# Designing a minibinder against a Nematocera dehydrogenase

The target is a dehydrogenase from Nematocera, the group of flies that includes mosquitoes and midges. The sequence shown may be one domain of the protein.

Target sequence: MDKWIGKVALVTGASSGIGQDAALALANAGMVVVGIARRVELIEDLGTKVTGCGKIYARRCDVANEDAILQTFGWIRKELGGVDVLVSNAGVFLCNFVTQSTTSDFRDTFDVNVVATCICIREAVKDMKERGGPGYIFIINSILGKRIPDVSVPMFGAYPASKFALTGLAEVVRKELIYFQLPVRLTSIHPGMVQTDMIKVFDSSLAQRLPKLKVGDITSNILHCLTSPLDVQIDDITVMPSMVPSAQ

The binder starts as a 71-residue miniprotein with four helices: MSLAEELKELLEKNKNDPEKAAEIVQGLVSAAASPEFASDSYEAVENMDFSDEDKAALQNQVKKTMAELMT

Predicted structure:
Amino acid sequence: MDKWIGKVALVTGASSGIGQDAALALANAGMVVVGIARRVELIEDLGTKVTGCGKIYARRCDVANEDAILQTFGWIRKELGGVDVLVSNAGVFLCNFVTQSTTSDFRDTFDVNVVATCICIREAVKDMKERGGPGYIFIINSILGKRIPDVSVPMFGAYPASKFALTGLAEVVRKELIYFQLPVRLTSIHPGMVQTDMIKVFDSSLAQRLPKLKVGDITSNILHCLTSPLDVQIDDITVMPSMVPSAQ
Amino acid sequence: MSLAEELKELLEKNKNDPEKAAEIVQGLVSAAASPEFASDSYEAVENMDFSDEDKAALQNQVKKTMAELMT
């Protein structure tokens, strides 16, 4: 992480879950983090928990609004000199049936998951090119951007379609980075379901033995990629709960 | 006993306590961390002898928990 100390990271969807943990971990490792979400107060509270040499700036931004994204990048350029690392984590999952959904449900899903990601990548690459230093882009995708499980009630809505779109986007952007000879790497991270709650409230020995992902299992892969040699491109990381019960 | 059968038993035991029933759904769906179990839980609630209002509340909790696990 030494090469990233004092460098600027933008984390979208930083108020909860993976984005919150990523913002904290990057700041603890010495980065200047800008966390954005609609609920900025949760990110401000997070900034008080930084134990390392970095810091977290909190900014309100609805990523469905392009002008809000552009204002955020404008502020970063003016105050911090631009973005070196992007963690594109903002996302929405509307649990419904595509065949019974409204058009606004489709637009809301794609505006946040796909269009906002495209805009953030475009602006981040501008900054990384201008700054001339090494850059890194993380797309927080999903296992639902690779495959769709068989389930009894298939209430996935348009969410898997949006995550498959990000899988294609990652490939195209990597090809552009090579073509333009930019010192920027891009990794698509495909988590399964990530647990944030404690389960000991229930006397379920069966549930307690099930393998689980925690936000740290995803954040550790972000840190691993950042510490990898600059000439190593890690394209994808899929992170799933083990099918083998924990022995340890 | 399956995890789905355990969910049904716990919900029946707590059918007169909506807050506890919602905590059970959140806890078991989170613990399983599986689209298959979240889907099975939604279906199980639909088939239980609860009011339409209680079914909707528990099914909304399944959806909320599934979305939190995936995002």

The site consists mostly of target loops, around Gly91–Cys95, Pro149–Phe156 and Gly192–Ser204, with helical residues such as Leu144, Tyr159, Leu206 and Ala207 alongside. All structures and binding effects described here are computed, and only experiments could confirm them. Each round makes one or more replacements in the binder and is compared with the parent, the best design so far.

1. What does Leu69→Gly do in the binder's fourth helix? It is predicted to be beneficial. Leu69 rests against target Met193 and Gln195 and makes a backbone-to-backbone hydrogen bond with Val194. Glycine gives up the packing but keeps the bond, and binder Ala33 now reaches target Met193. Removing the side chain may let the two backbones sit together more comfortably. This design becomes the parent.

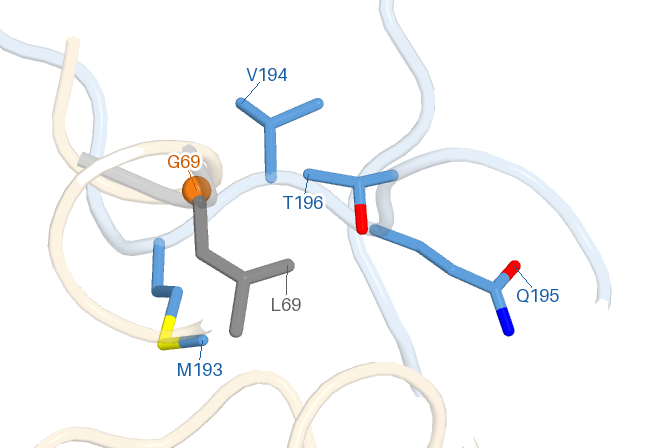
Leu69→Gly beside target Met193, Val194, Gln195 and Thr196, with the old side chain in gray, the new one in orange and target residues in blue. Only one of the repeated predictions is pictured each time, with dashes for its possible hydrogen bonds; a bond that most other predictions lack is treated as absent in the text.

2. How does the design fare with Ala33→His, in the loop after the second helix? The replacement is predicted to be strongly deleterious. Ala33 touches target Met193, whereas the histidine variant has no reliably modelled binding position. A ring may be too large for the space the methyl group occupies. Alanine stays.

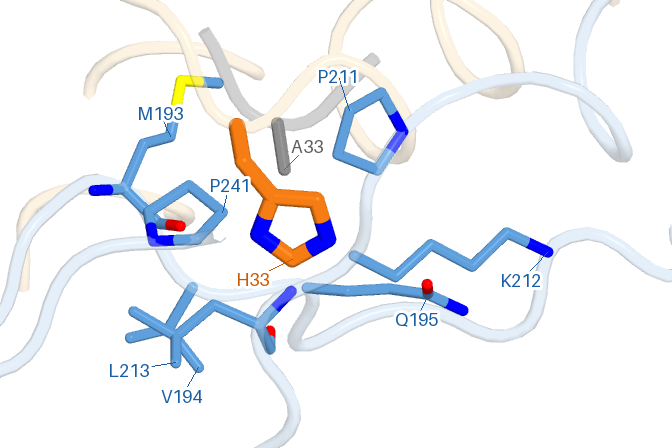
Ala33→His near target Met193, Val194, Gln195 and Lys212.

3. What follows from Ser2→Phe + Glu23→Gln + Ala31→Phe + Glu43→Asp? The set is predicted to be strongly deleterious. Binder Phe2 leans on target Leu206, Gln23 on Val201 and Asp43 on Val153. Where Ala31 meets only target Ala207, Phe31 also reaches Gln195, Gln208 and Lys212. These added contacts do not explain the loss, and no single replacement can be blamed. The parent is kept.

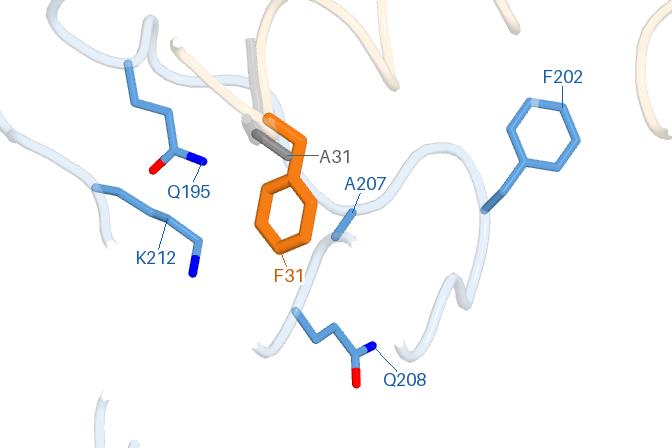
Ala31→Phe among target Gln195, Phe202, Ala207, Gln208 and Lys212.

4. What is the effect of Gly69→Gln? A strongly deleterious one is predicted. Glycine bonds to the backbone of target Val194, but with glutamine the binder cannot be placed with confidence. Since this polar side chain and the greasy leucine both do worse than glycine, size is a likelier problem than polarity. Gly69 remains.

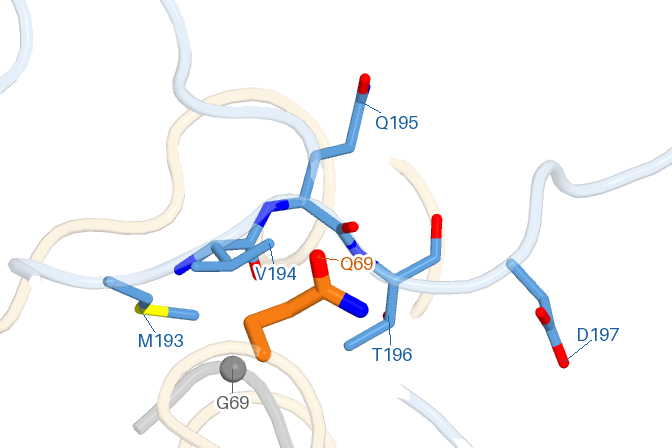
Gly69→Gln, laid onto the parent's pose, beside target Met193 to Asp197.

5. How does Ser39→Asn, in the third helix, compare with the parent? It is predicted to be deleterious. Ser39 sits against target Val151 and hydrogen-bonds to Ser152 and to the backbone of Ser152 and Val153. Asparagine adds packing on Val153 and Met155, but only the bond from its own backbone to Ser152 survives. The short hydroxyl appears to fit this loop better than the longer amide, so serine is retained.

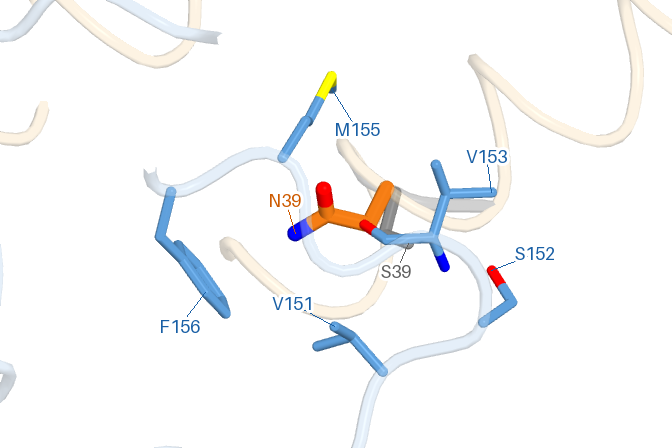
Ser39→Asn at target Val151, Ser152, Val153, Met155 and Phe156.

6. What happens with Met66→Phe, in the fourth helix? The prediction is that it is beneficial. Met66 lies against target Phe93, Cys95 and Met155. Phenylalanine keeps Phe93 and Cys95 and reaches Phe156 and Met193, although binder Pro35 loses touch with Met193. A broad, rigid ring plausibly fills this aromatic and sulfur-rich patch better than a flexible chain. This variant is the new parent.

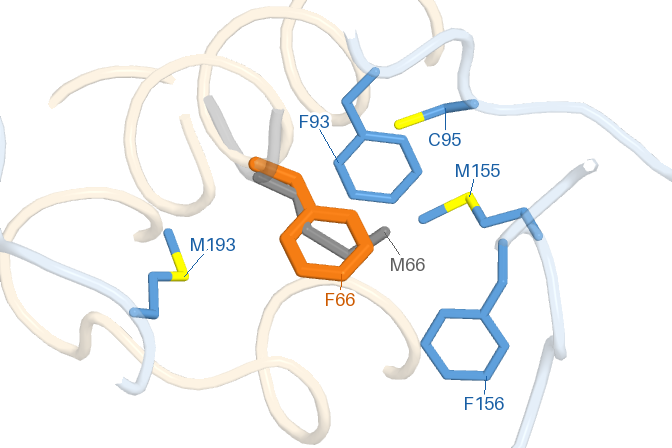
Met66→Phe among target Phe93, Cys95, Met155, Phe156 and Met193.

7. With Phe66 in place, what does Gly69→Leu do? It is predicted to be strongly deleterious. Leucine regains its packing on target Met193 and Gln195 and keeps the Val194 backbone bond, but binder Lys63 loses its hydrogen bond to the backbone of target Cys95. The extra bulk may shift the fourth helix. As in round 1, glycine is preferred, and it stays.

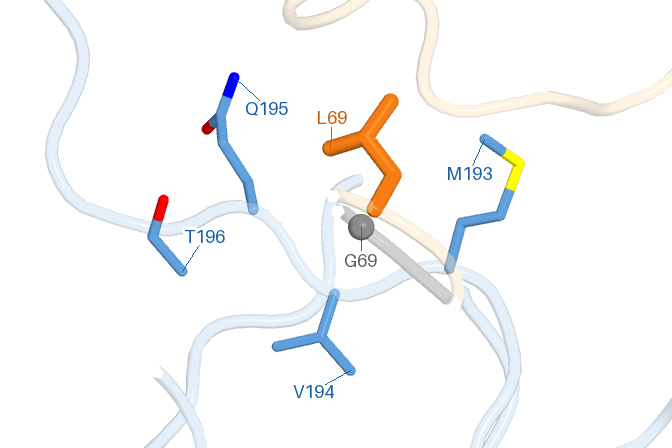
Gly69→Leu next to target Met193, Val194, Gln195 and Thr196.

8. What comes of Leu10→Glu + Gly27→Gln + Pro35→Ile + Thr65→Val? Together they are predicted to be beneficial. In the second helix, Gly27 only grazes target Ile199 and Phe202, while Gln27 lies along Met198, Ile199, Lys200 and Phe202 and hydrogen-bonds to the backbone of Val201 and Phe202. An amide is well suited to such exposed loop backbone.

Binder Ile35 trades proline's contact with target Pro149 for the hydrophobic Leu144 and Phe156. Glu10 reaches target Phe202, where leucine has no steady contact, and Val65, like the threonine, stays at the margin of the interface. Binder Gln26 also gains a bond to the backbone of target Asp197. The credit cannot be divided, and all four replacements pass into the new parent.

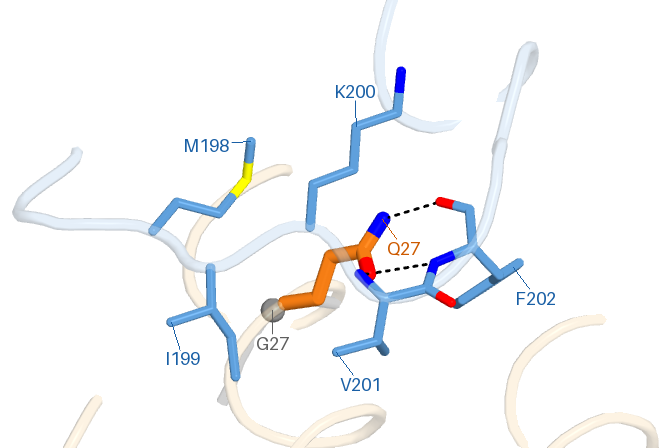
Gly27→Gln along target Met198, Ile199, Lys200, Val201 and Phe202.

9. How does the first helix respond to Glu6→Tyr? The change is predicted to be deleterious. Glu6 packs against target Phe202 and Leu206 and hydrogen-bonds to Ser204. Tyrosine keeps only Leu206, and binder Glu10 also loses Phe202. A slender chain with a hydrogen-bond acceptor at its tip seems to suit this spot better than a ring. Glu6 is kept.

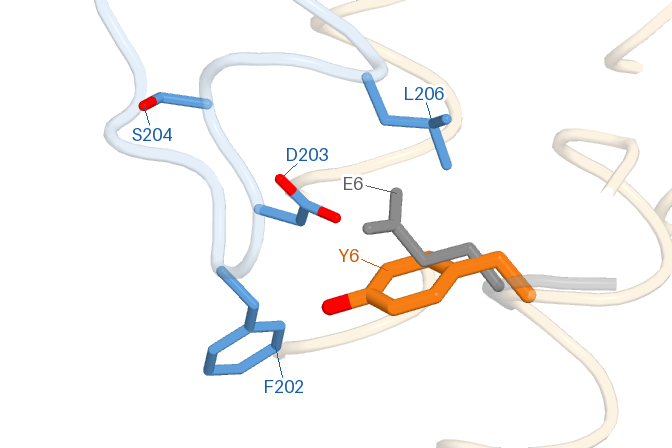
Glu6→Tyr near target Phe202, Asp203, Ser204 and Leu206.

10. What about Tyr42→Ile, in the third helix? This is predicted to be deleterious. Both side chains touch target Val153 and Met155, so the local contacts do not account for the difference. Farther away, binder Glu6 loses its packing on target Phe202 and Leu206, which may reflect a shift of the whole binder. Tyrosine stays.

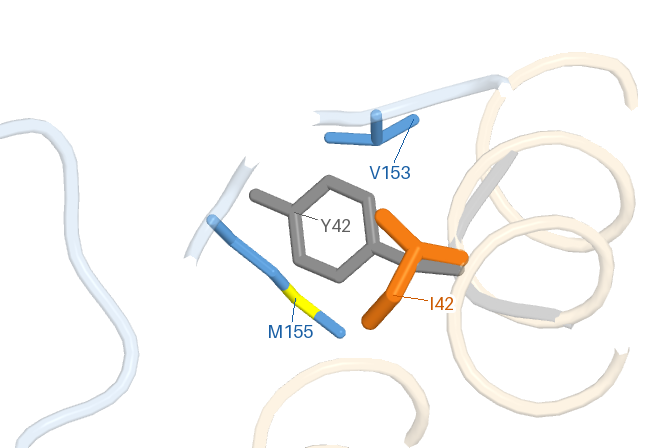
Tyr42→Ile against target Val153 and Met155.

11. Does Ala31→Gly, in the second helix, change the picture? It is predicted to be neutral. Alanine rests on target Ala207, which glycine only brushes. Binder Ser30 gains a bond to the backbone of target Thr196, while Gln26 loses one to Ile199. Either the shifts offset each other or the methyl group contributes little. The parent is unchanged.

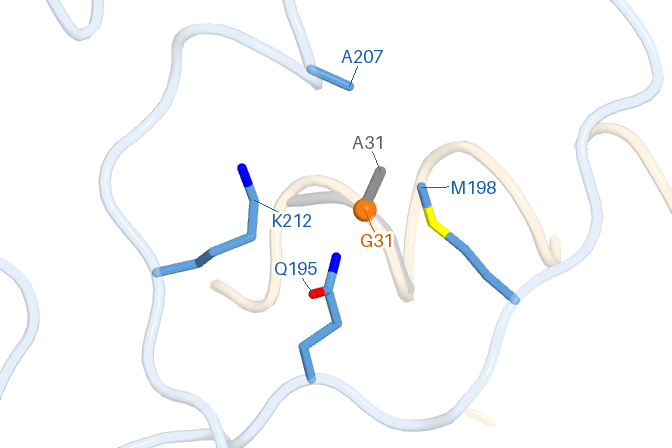
Ala31→Gly near target Gln195, Met198, Ala207 and Lys212.

12. What results from Glu10→Pro, in the first helix? A deleterious effect is predicted. Glu10 touches target Phe202, whereas proline makes no lasting contact. Binder Glu6 also loses Phe202 and moves its hydrogen bond from target Ser204 to Ser205. Proline lacks the amide hydrogen a helix needs, so distortion of the helix is a reasonable explanation. Glu10 remains.

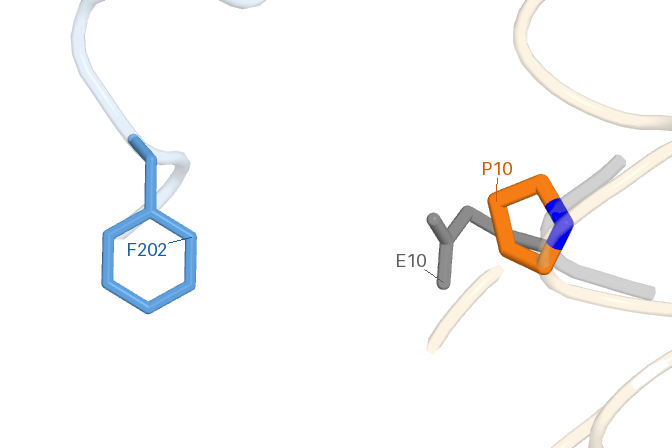
Glu10→Pro beside target Phe202.

13. How does Lys20→Phe + Ser34→Ala + Val62→Thr + Phe66→Leu perform? The combination is predicted to be strongly deleterious, and no dependable model of the complex emerges. In the parent, Lys20 touches target Val201, Ser34 and Val62 are peripheral, and Phe66 fills the patch around target Phe93 and Phe156. Losing that ring is a plausible cause, given round 6, but is not tested alone. None of these is adopted.

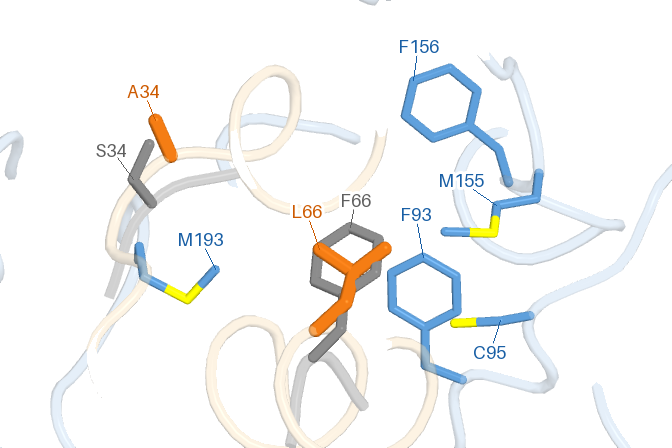
Phe66→Leu and Ser34→Ala with target Phe93, Cys95, Met155, Phe156 and Met193.

14. And Glu10→Tyr + Ala33→Glu + Glu36→Pro + Lys63→Arg? These are predicted to be strongly deleterious, leaving the binder's position uncertain. In the parent, Glu10 meets target Phe202, Ala33 meets Gln195, Glu36 skims Pro149–Val151, and Lys63 bonds to the Cys95 backbone. Crowding at position 33 would echo round 2, and proline could disturb the third helix, but the causes cannot be separated. The parent stands.

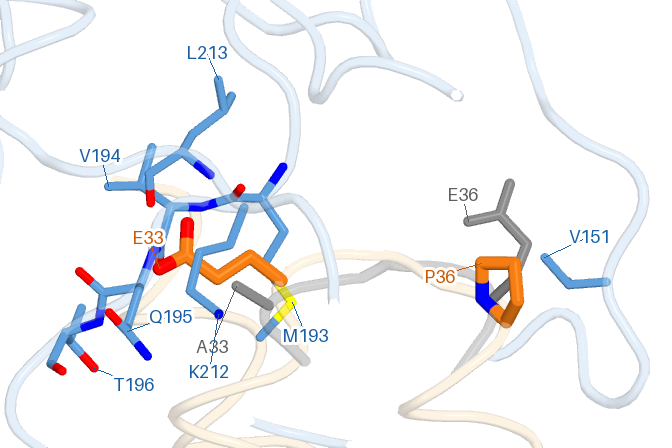
Ala33→Glu and Glu36→Pro, laid onto the parent's pose, near target Val151, Met193, Gln195 and Lys212.

15. What does the charge reversal Glu23→Lys do in the second helix? The predicted effect is neutral. Either side chain lies against target Val201, though binder Lys20 loses its own contact there. Valine is uncharged, so the contact probably depends on the hydrocarbon stem that glutamate and lysine share. Glu23 is retained.

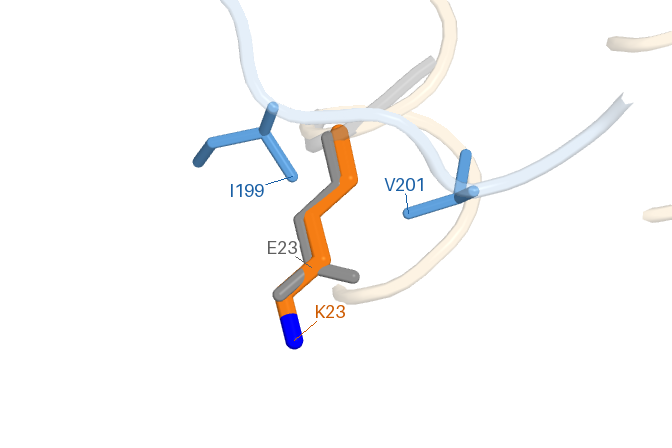
Glu23→Lys near target Ile199 and Val201.

16. How does Ala67→Arg fare in the fourth helix? It is predicted to be neutral. Alanine touches target Phe93, and arginine extends to Leu94 and Cys95 as well, while binder Thr71 loses its contact with target Tyr159. There appears to be room for a long side chain but no net reward. Alanine stays.

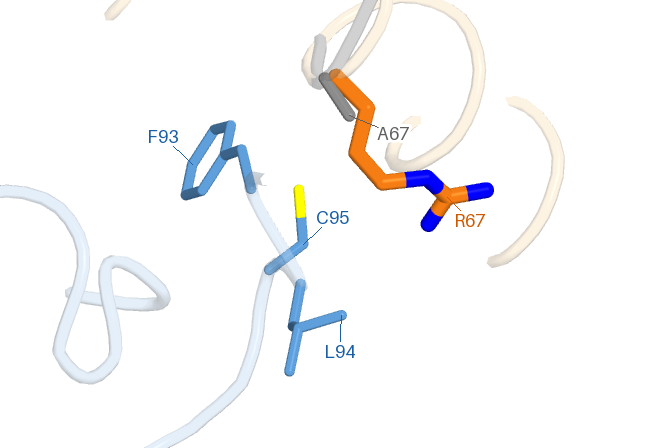
Ala67→Arg along target Phe93, Leu94 and Cys95.

17. What is the outcome of Leu3→Met + Glu6→Ile + Glu23→Lys + Lys63→Arg? The group is predicted to be deleterious. Met3 keeps target Leu210 and exchanges Ala207 for Leu206. Ile6 loses glutamate's contact with Phe202 and its bond to Ser204, Lys23 leaves Val201, and Arg63 holds Cys95 but not Met155. Binder Gln26 also loses its bonds to the target backbone. Lys23 is neutral alone, and round 9 makes position 6 a suspect, though an unproven one. The parent is kept.

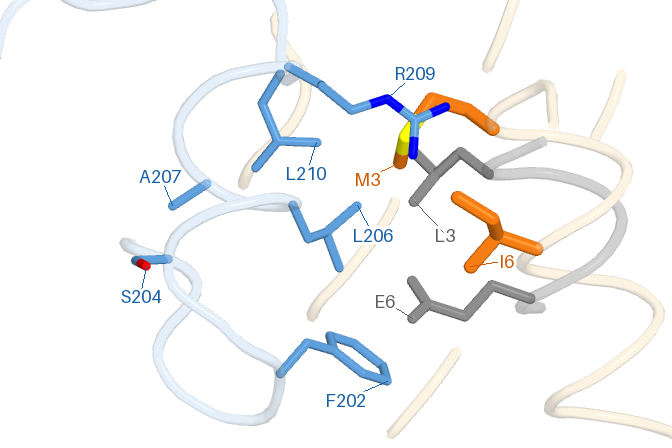
Leu3→Met and Glu6→Ile near target Phe202, Ser204, Leu206, Ala207 and Leu210.

18. What does Gly69→Ile do? It is predicted to be strongly deleterious. Isoleucine keeps the backbone bond to target Val194 and adds packing on Met193, but binder Gln26 loses its bonds to the backbone of target Asp197 and Ile199. As with leucine and glutamine, a side chain here probably interferes with how the binder seats. Glycine stays.

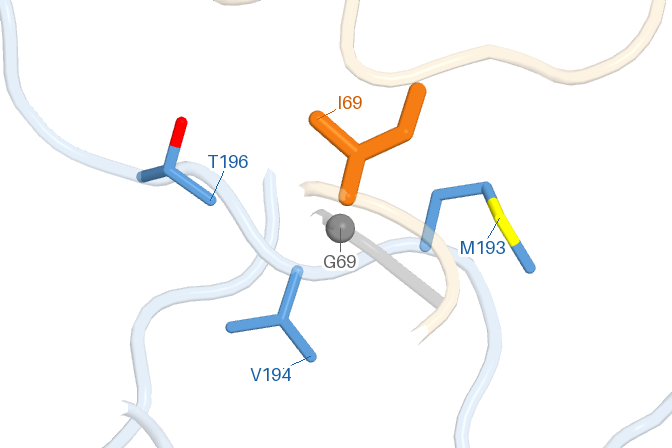
Gly69→Ile beside target Met193, Val194 and Thr196.

The best design is the one from round 8, carrying Leu10→Glu + Gly27→Gln + Pro35→Ile + Thr65→Val + Met66→Phe + Leu69→Gly. It is predicted to be far better than the starting design, and its interface is modelled with confidence.

Final sequence: MSLAEELKEELEKNKNDPEKAAEIVQQLVSAAASIEFASDSYEAVENMDFSDEDKAALQNQVKKVFAEGMT

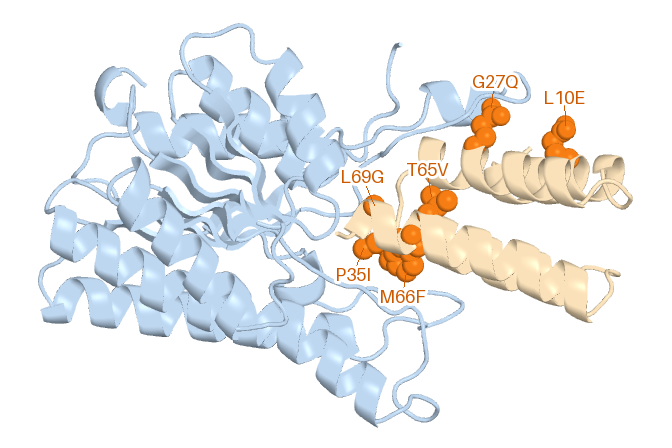
The final complex, with the target in pale blue, the binder in pale orange and the side chains that differ from the start as orange spheres.

For this target, the predictions favor hydrophobic packing in the patch formed by Phe93, Leu144, Phe156 and Met193. An aromatic ring at binder position 66 is the best-supported choice there, with Ile35 and Met70 packing alongside. Next to the target's Met193–Gln195 stretch, they favor very small residues: glycine at binder position 69, bonded to the Val194 backbone, and alanine at 33.

On the surrounding loops, they favor well-placed polar groups, with binder Ser39 at target Ser152 and Val153, and binder Glu6 at target Ser204. Binder Gln26 and Gln27 bond to the backbone of the target's Asp197–Phe202 loop, although their individual contributions are untested. Tyrosine is preferred to isoleucine at binder position 42, while positions 23, 31 and 67 tolerate lysine, glycine and arginine respectively.

The predictions argue against bulk at binder positions 69 and 33, proline within the first helix, and giving up the hydrogen bonds at 6 and 39 for a bulkier side chain. Added contacts alone are a poor guide here, since several variants gain them and are still predicted to do worse.